# Substitutions in an antibody Fv against a Desulfosporosinus protein

The target was the putative Se/S carrier protein-like domain-containing protein from Desulfosporosinus.

Target sequence: MTYIVLFYTNSSAIKFAKFIQRFNYPGELIPLPRKLTSSCGMGVKFRFTQDLAGIISDEIEKIYAVEGNQYQLVYSAKD

Starting Fv, numbered sequentially along each chain: VH: QVQLVQSGAEVKKPGASVKVSCKAFGYTFTINSIHWVRQAPGQGLEWVGWIYPKLDATNYAQKFQGRVTMTRDTSISTAYMELSRLRSDDTAVYYCAREDRLKFALDIWGQGTMVTVSS VL: DIQMTQSPSSVSASVGDRVTIACRASESISNYLNWYQQRPGKAPQLLIYAADNLQSGVPSRFSGSGSGTDFTLTINSLQPEDFATYYCQQSNDSRWTFGGGTKLEIK

Computed backbone of the complex, before any changes:
Amino acid sequence: MTYIVLFYTNSSAIKFAKFIQRFNYPGELIPLPRKLTSSCGMGVKFRFTQDLAGIISDEIEKIYAVEGNQYQLVYSAKD
Amino acid sequence: QVQLVQSGAEVKKPGASVKVSCKAFGYTFTINSIHWVRQAPGQGLEWVGWIYPKLDATNYAQKFQGRVTMTRDTSISTAYMELSRLRSDDTAVYYCAREDRLKFALDIWGQGTMVTVSS
Amino acid sequence: DIQMTQSPSSVSASVGDRVTIACRASESISNYLNWYQQRPGKAPQLLIYAADNLQSGVPSRFSGSGSGTDFTLTINSLQPEDFATYYCQQSNDSRWTFGGGTKLEIK
Repeated sequence: MTYIVLFYTNSSAIKFAKFIQRFNYPGELIPLPRKLTSSCGMGVKFRFTQDLAGIISDEIEKIYAVEGNQYQLVYSAKD
Repeated sequence: QVQLVQSGAEVKKPGASVKVSCKAFGYTFTINSIHWVRQAPGQGLEWVGWIYPKLDATNYAQKFQGRVTMTRDTSISTAYMELSRLRSDDTAVYYCAREDRLKFALDIWGQGTMVTVSS
Repeated sequence: DIQMTQSPSSVSASVGDRVTIACRASESISNYLNWYQQRPGKAPQLLIYAADNLQSGVPSRFSGSGSGTDFTLTINSLQPEDFATYYCQQSNDSRWTFGGGTKLEIK
């Protein structure tokens, strides 16, 4: 499944991309699509085949699953 | 309080194996890597490897490939390092340490476990 | 693997002195460089992370600088409790490496 991870800061996005790379899941730093709103303008796009709980921590604001041309919210820190 | 508590000292003969434990307290064990670092008497620090408990992912220093195995039991928040085919130059204090995921640094260290390998 | 070279290997200094310790990486590690202090008979402790960030509880007389391949730890106004060995360590790669250490002796 392809996901876009949203962060509270651009610094956290950069750090997460480096973090996930060590497990052979290279994350792509992207400018967020206009449909997605977050505390900062950058996210990480990556493919992940395991349980998302394995990589969630306090720096992550939201995670969207990418399904075709649509985004489905699958995690939110505030909910 | 956040801490790492290691198993006690070990004395082994050459050719044996040793398994050191590291129990975590006061933080989320599963999403913070545990590193193992050793120090021979009078020598510097030597990185052995890390384990990321939630994903059971590991990476080892090239020197230890094939002799070290890092495991964990998430139900008791405990990491393990097993070193096989011991030789006298494996005599060292073995530390476990927690990696802070945002600092990429070892911010909490165990007390160390002395492993002595002698005939 | 990335090799970390520390210099000097030992230094003697007096209380109140300024001491600098150098660390050089064999290739660029950006700012992924940490410093640790190890007092005799104790486990190491984190001093500085990401080249120049002080760990919580570390006195302000400690500072770090550098990026890329050349890094420096500075101790201003040396105190008796600073008698220890100092290690640099890179976290740029998945495989981490330590420098050889610098033993600081207080006269």

All structures and binding outcomes described here were computed, and none was measured.

## 1. Heavy-chain positions 50, 99 and 101

Heavy-chain W to Y at position 50, E to I at position 99 and R to T at position 101 were predicted to destabilize the complex greatly. Originally, W50 lay against target R22 and F23, while E99 and R101 formed salt bridges with target R22 and E59, respectively. The variant could not be placed reliably, so blaming the lost charges is an inference. The starting design remained the parent, the best design so far.

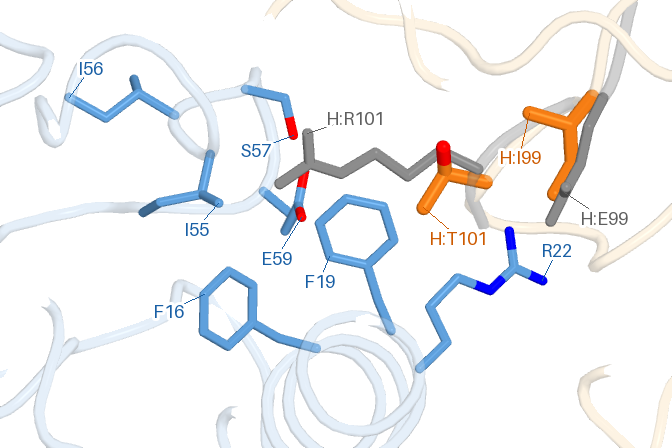
Heavy-chain R to T at position 101 and E to I at position 99, overlaid on the parent's pose, with old side chains gray, new ones orange and target residues, including R22 and E59, blue. The close-ups each come from a single predicted structure, whose polar contacts are dashed; the text counts only contacts that most of the models share.

## 2. Light-chain positions 30 and 96

Light-chain S to D at position 30 and W to F at position 96 were computed to be favorable, and both were kept. Residue 30 made no lasting contact before or after. W96 had only grazed target R22, whereas F96 packed against it, as light-chain S94 now did. The smaller ring may have accommodated the arginine better, although its effect was not isolated.

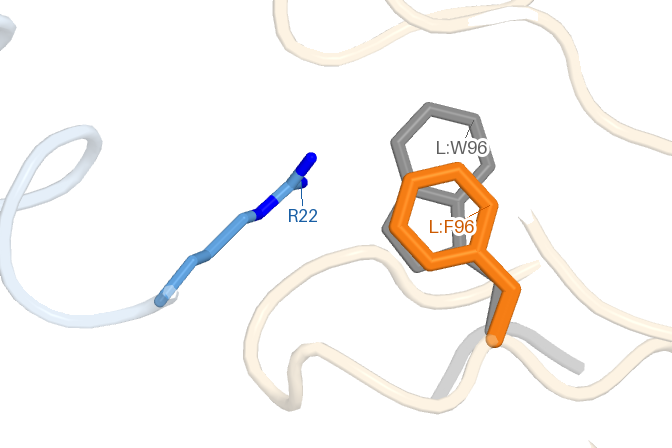
Light-chain W to F at position 96, beside target R22.

## 3. Heavy-chain positions 101 and 102

With heavy-chain R to G at position 101 and L to G at position 102, the variant was predicted to bind worse and was discarded. R101 had touched target F19, hydrogen-bonded to the target I55 backbone and paired with target E59. Glycine preserved none of this. Residue 102 also lost its packing against target E59 and only brushed target K15.

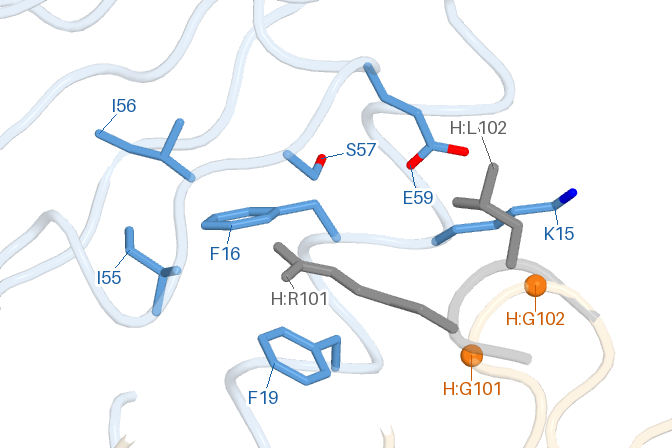
Heavy-chain R to G at position 101 and L to G at position 102, near target K15, F19 and E59.

## 4. Heavy-chain positions 55 and 102, light-chain position 94

Heavy-chain L to Y at position 55 and L to D at position 102, with light-chain S to E at position 94, left predicted binding about the same, and the parent stood. Y55 added packing and hydrogen bonds to the backbone of target D51, G54 and I55. However, D102 put a negative charge beside target E59, which lost its salt bridge to heavy-chain R101, and E94 scarcely reached target R22. Gains and losses may have cancelled.

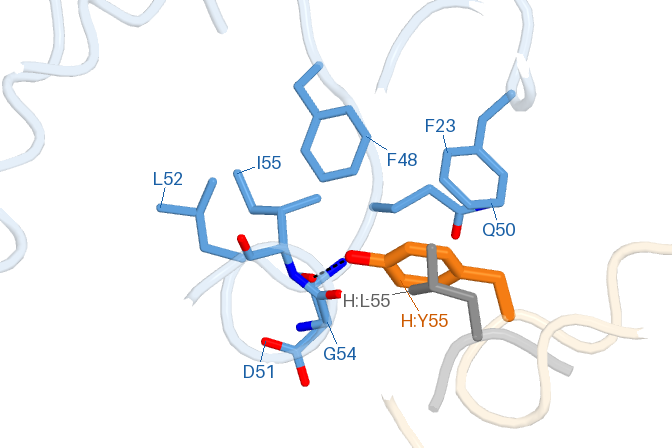
Heavy-chain L to Y at position 55, among target F23, F48, D51, G54 and I55.

## 5. Heavy-chain position 102, light-chain positions 32 and 92

Heavy-chain L to G at position 102, with light-chain Y to W at position 32 and N to D at position 92, was predicted to stabilize the complex, giving a new parent. G102 traded side-chain packing for a backbone hydrogen bond to target K15. Either ring at position 32 rested against target K18, while D92 turned a neutral hydrogen bond with that lysine into a salt bridge, a plausible source of the gain. Tolerance of G102 suggested that variant 3 had suffered mainly from losing heavy-chain R101.

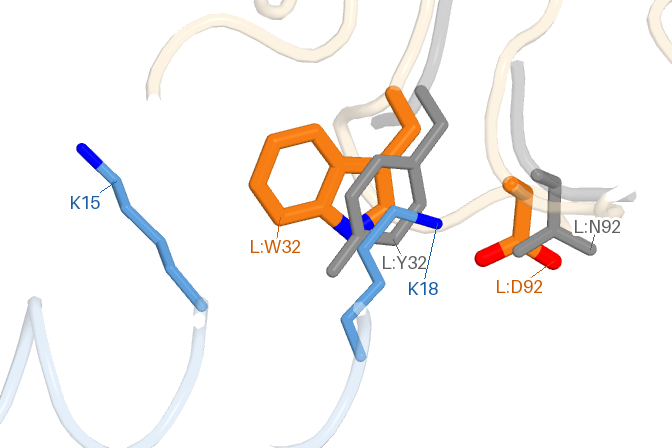
Light-chain N to D at position 92 and Y to W at position 32, near target K15 and K18.

## 6. Heavy-chain positions 52 and 99

Heavy-chain Y to F at position 52 and E to R at position 99 were computed to be strongly unfavorable and were dropped. No dependable pose emerged. Phenylalanine lacks the hydroxyl suited to bonding with the target G54 backbone, and R99 would presumably repel target R22, the glutamate's former partner.

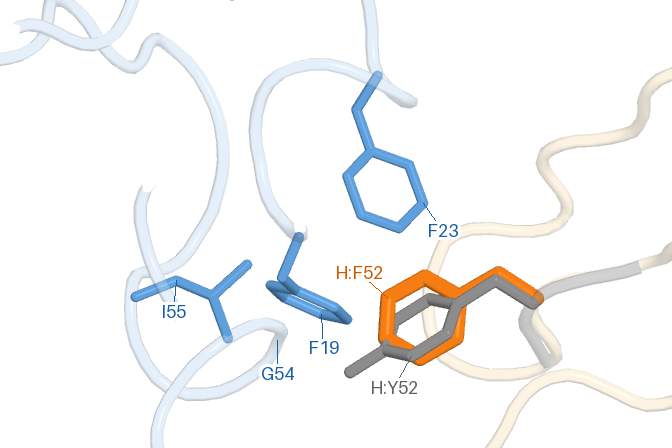
Heavy-chain Y to F at position 52, overlaid on the parent's pose near target F19, F23 and G54.

## 7. Heavy-chain positions 52 and 55, light-chain position 91

A variant combining heavy-chain Y to H at position 52, heavy-chain L to F at position 55 and light-chain S to D at position 91 was predicted to bind far worse and was set aside. Y52 and L55 had together covered the hydrophobic target residues F19, F23 and F48, and the S91 backbone had bonded to target K18. Polar histidine or rigid phenylalanine might fit that patch poorly, but the pose was too uncertain to tell.

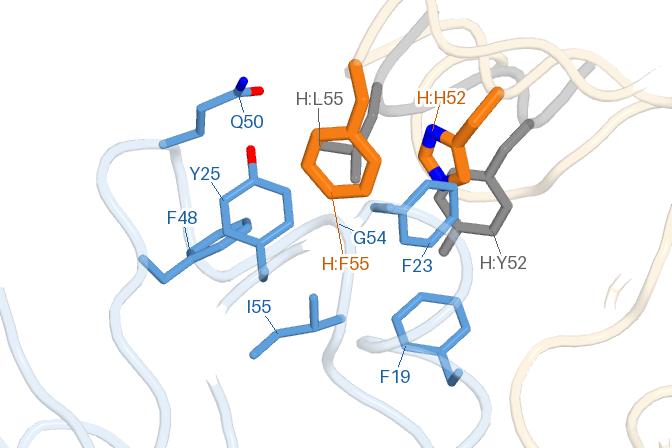
Heavy-chain L to F at position 55 and Y to H at position 52, near target F19, F23 and F48.

## 8. Heavy-chain position 104, light-chain position 94

Heavy-chain F to Y at position 104 and light-chain S to E at position 94 were predicted to destabilize the complex severely, so neither was kept. F104 had nestled among target K15, K18, F19 and R22, whereas tyrosine made only glancing contacts. E94 still met target R22, but light-chain F96 no longer packed there. The site may have had no room for an added hydroxyl.

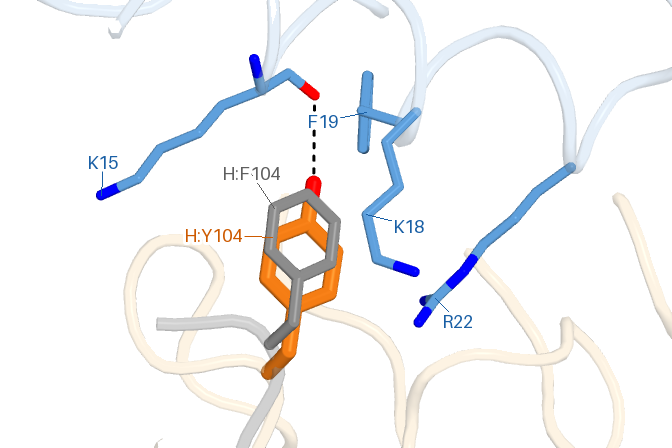
Heavy-chain F to Y at position 104, among target K15, K18, F19 and R22.

## 9. Heavy-chain positions 54 and 57, light-chain position 32

With heavy-chain K to G at position 54 and A to K at position 57, plus light-chain W to Y at position 32, the variant was predicted to bind far better and became the parent. Residues 57 and 32 kept their respective partners, target F23 and K18. Glycine gave up most of the lysine's contact with target A53 and G54, but neighboring heavy-chain L55 gained packing against target I55 and a backbone hydrogen bond to target Q50. Glycine may have let the loop settle closer. With some contacts lost elsewhere, the size of the gain was not fully explained.

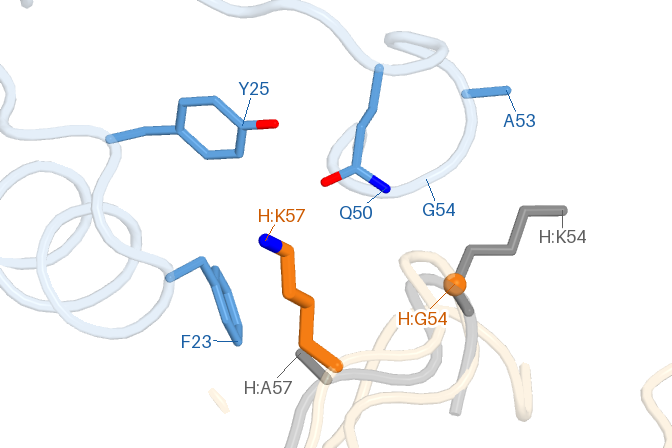
Heavy-chain A to K at position 57 and K to G at position 54, near target F23, Q50, A53 and G54.

## 10. Heavy-chain positions 99 and 101

Heavy-chain E to P at position 99 and R to Y at position 101 were computed to be highly unfavorable, leaving the parent unchanged. They removed the charges that paired with target R22 and E59. Proline may also have distorted the loop, though no reliable pose was available to show this.

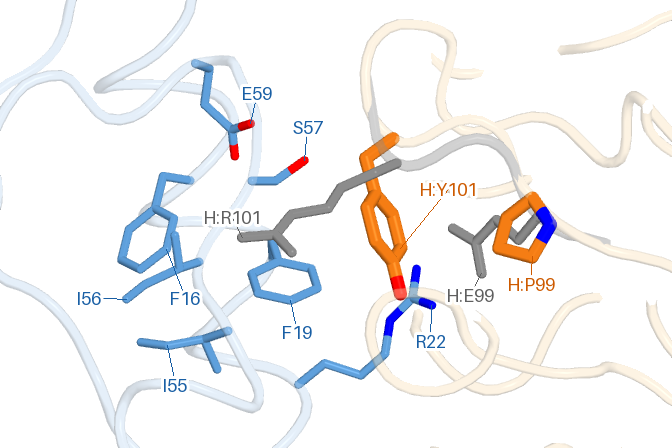
Heavy-chain R to Y at position 101 and E to P at position 99, overlaid on the parent's pose near target R22 and E59.

## 11. Heavy-chain positions 52 and 102, light-chain position 32

Heavy-chain Y to F at position 52 and G to L at position 102, with light-chain Y to W at position 32, were predicted to destabilize the complex and were not retained. F52 still lay against target F19 and F23 but lost the hydrogen bond to target G54. L102 exchanged the backbone bond to target K15 for packing, and W32 stayed on target K18. Nonpolar contact apparently did not compensate for the lost bonds.

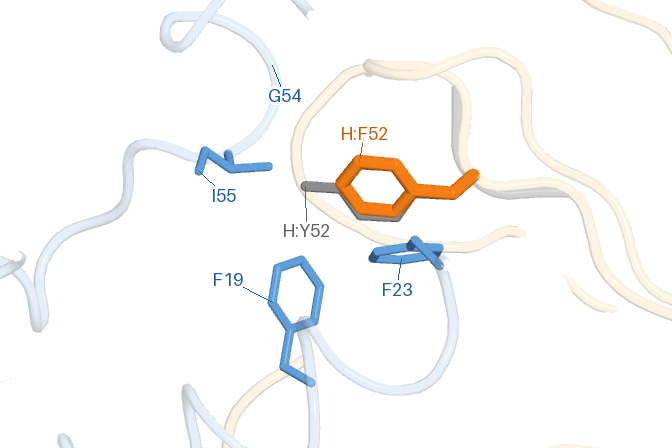
Heavy-chain Y to F at position 52, beside target F19, F23 and G54.

## 12. Heavy-chain positions 33, 99 and 101

Carrying heavy-chain S to Y at position 33, E to W at position 99 and R to M at position 101, this variant was predicted to bind far worse and was rejected. Its placement was uncertain. S33 had skimmed target R22 and E99 had paired with it, so two large rings may have crowded that site. Methionine offered no charge for target E59.

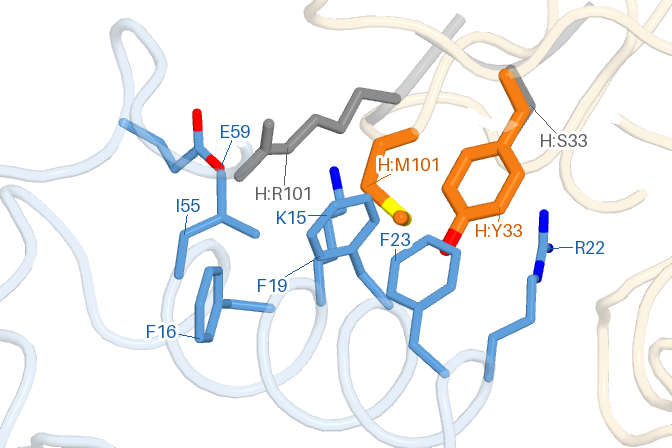
Heavy-chain R to M at position 101 and S to Y at position 33, overlaid on the parent's pose near target F19, R22 and E59.

## 13. Heavy-chain positions 52 and 54, light-chain position 32

Heavy-chain Y to F at position 52 and G to K at position 54, with light-chain Y to F at position 32, were computed to be very unfavorable and were discarded. F32 still touched target K18, but F52 again lacked the bond to target G54. Lysine regained its old contacts while heavy-chain L55 lost target I55, consistent with glycine helping to seat this loop.

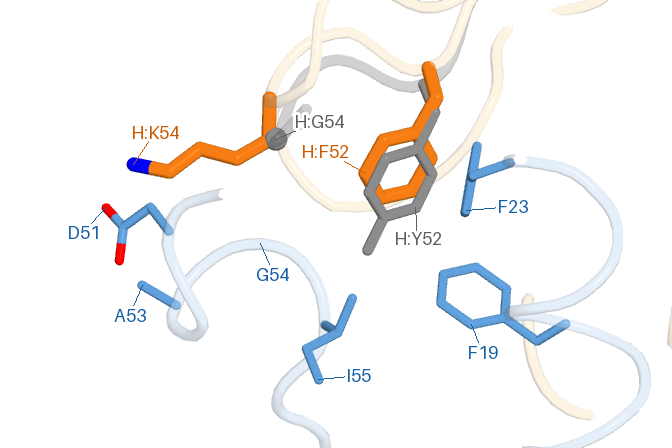
Heavy-chain Y to F at position 52 and G to K at position 54, near target F23, A53, G54 and I55.

## 14. Heavy-chain positions 52 and 101, light-chain position 92

Heavy-chain Y to F at position 52 and R to E at position 101, with light-chain D to N at position 92, were predicted to destabilize the complex greatly, and the parent was retained. Packing against target F19 survived, but the hydrogen bonds to target G54 and I55 and the salt bridges to target E59 and K18 disappeared. Each substitution removed a polar interaction, so none could be singled out.

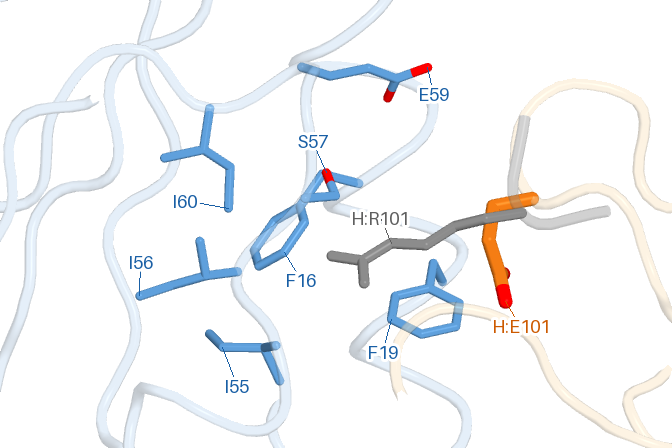
Heavy-chain R to E at position 101, near target F19, I55 and E59.

## 15. Heavy-chain position 101, light-chain position 94

With heavy-chain R to Y at position 101 and light-chain S to D at position 94, the variant was predicted to bind far worse and was not adopted. Tyrosine kept contact with target F19 but lost target I55, S57 and E59. Closer packing of D94 against target R22 apparently could not offset this.

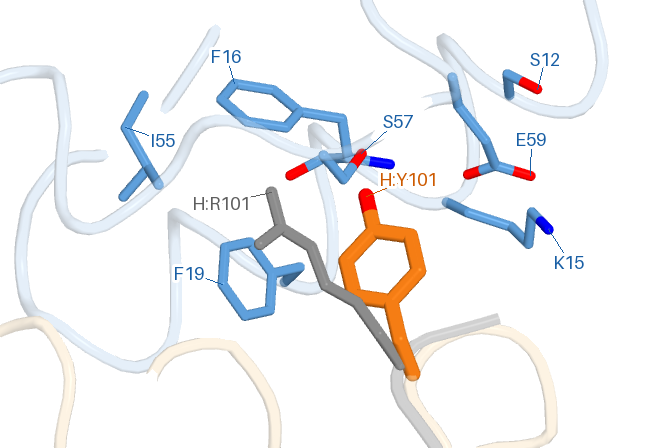
Heavy-chain R to Y at position 101, near target F19, I55, S57 and E59.

## The final design and what the predictions favor

Variant 9 was best overall and was predicted to bind far better than the start, with a confidently modelled interface. It carried new heavy-chain residues G54, K57 and G102 and light-chain residues D30, D92 and F96.

Final sequence: VH: QVQLVQSGAEVKKPGASVKVSCKAFGYTFTINSIHWVRQAPGQGLEWVGWIYPGLDKTNYAQKFQGRVTMTRDTSISTAYMELSRLRSDDTAVYYCAREDRGKFALDIWGQGTMVTVSS VL: DIQMTQSPSSVSASVGDRVTIACRASESIDNYLNWYQQRPGKAPQLLIYAADNLQSGVPSRFSGSGSGTDFTLTINSLQPEDFATYYCQQSDDSRFTFGGGTKLEIK

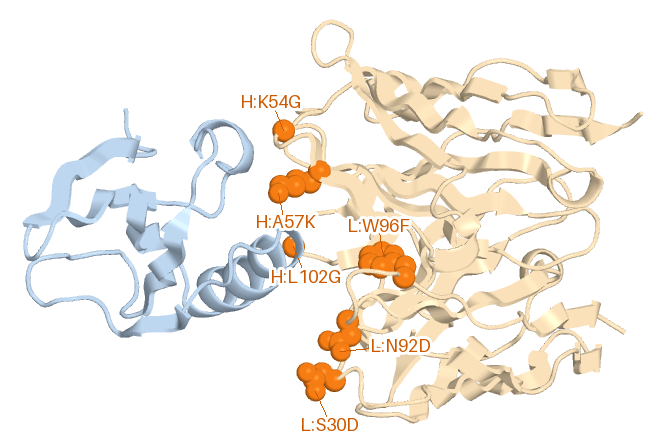
The final complex, with the target pale blue, the binder pale orange and side chains differing from the start as orange spheres.

Because substitutions always came in groups, individual preferences remain inferences. The predictions favor complementary charges: heavy-chain E99 for target R22, heavy-chain R101 for target E59 and light-chain D92 for target K18. They also favor hydrophobic cover over target F19 and F23 from heavy-chain W50, Y52, L55 and F104, with Y52 and R101 bonding to the target backbone. Glycine appears suitable at heavy-chain positions 54 and 102, as do light-chain Y32 beside target K18 and light-chain F96 beside target R22. The predictions argue against neutralizing or reversing the paired charges, removing the hydroxyl at heavy-chain position 52, adding one at heavy-chain position 104, or placing an acid beside target E59.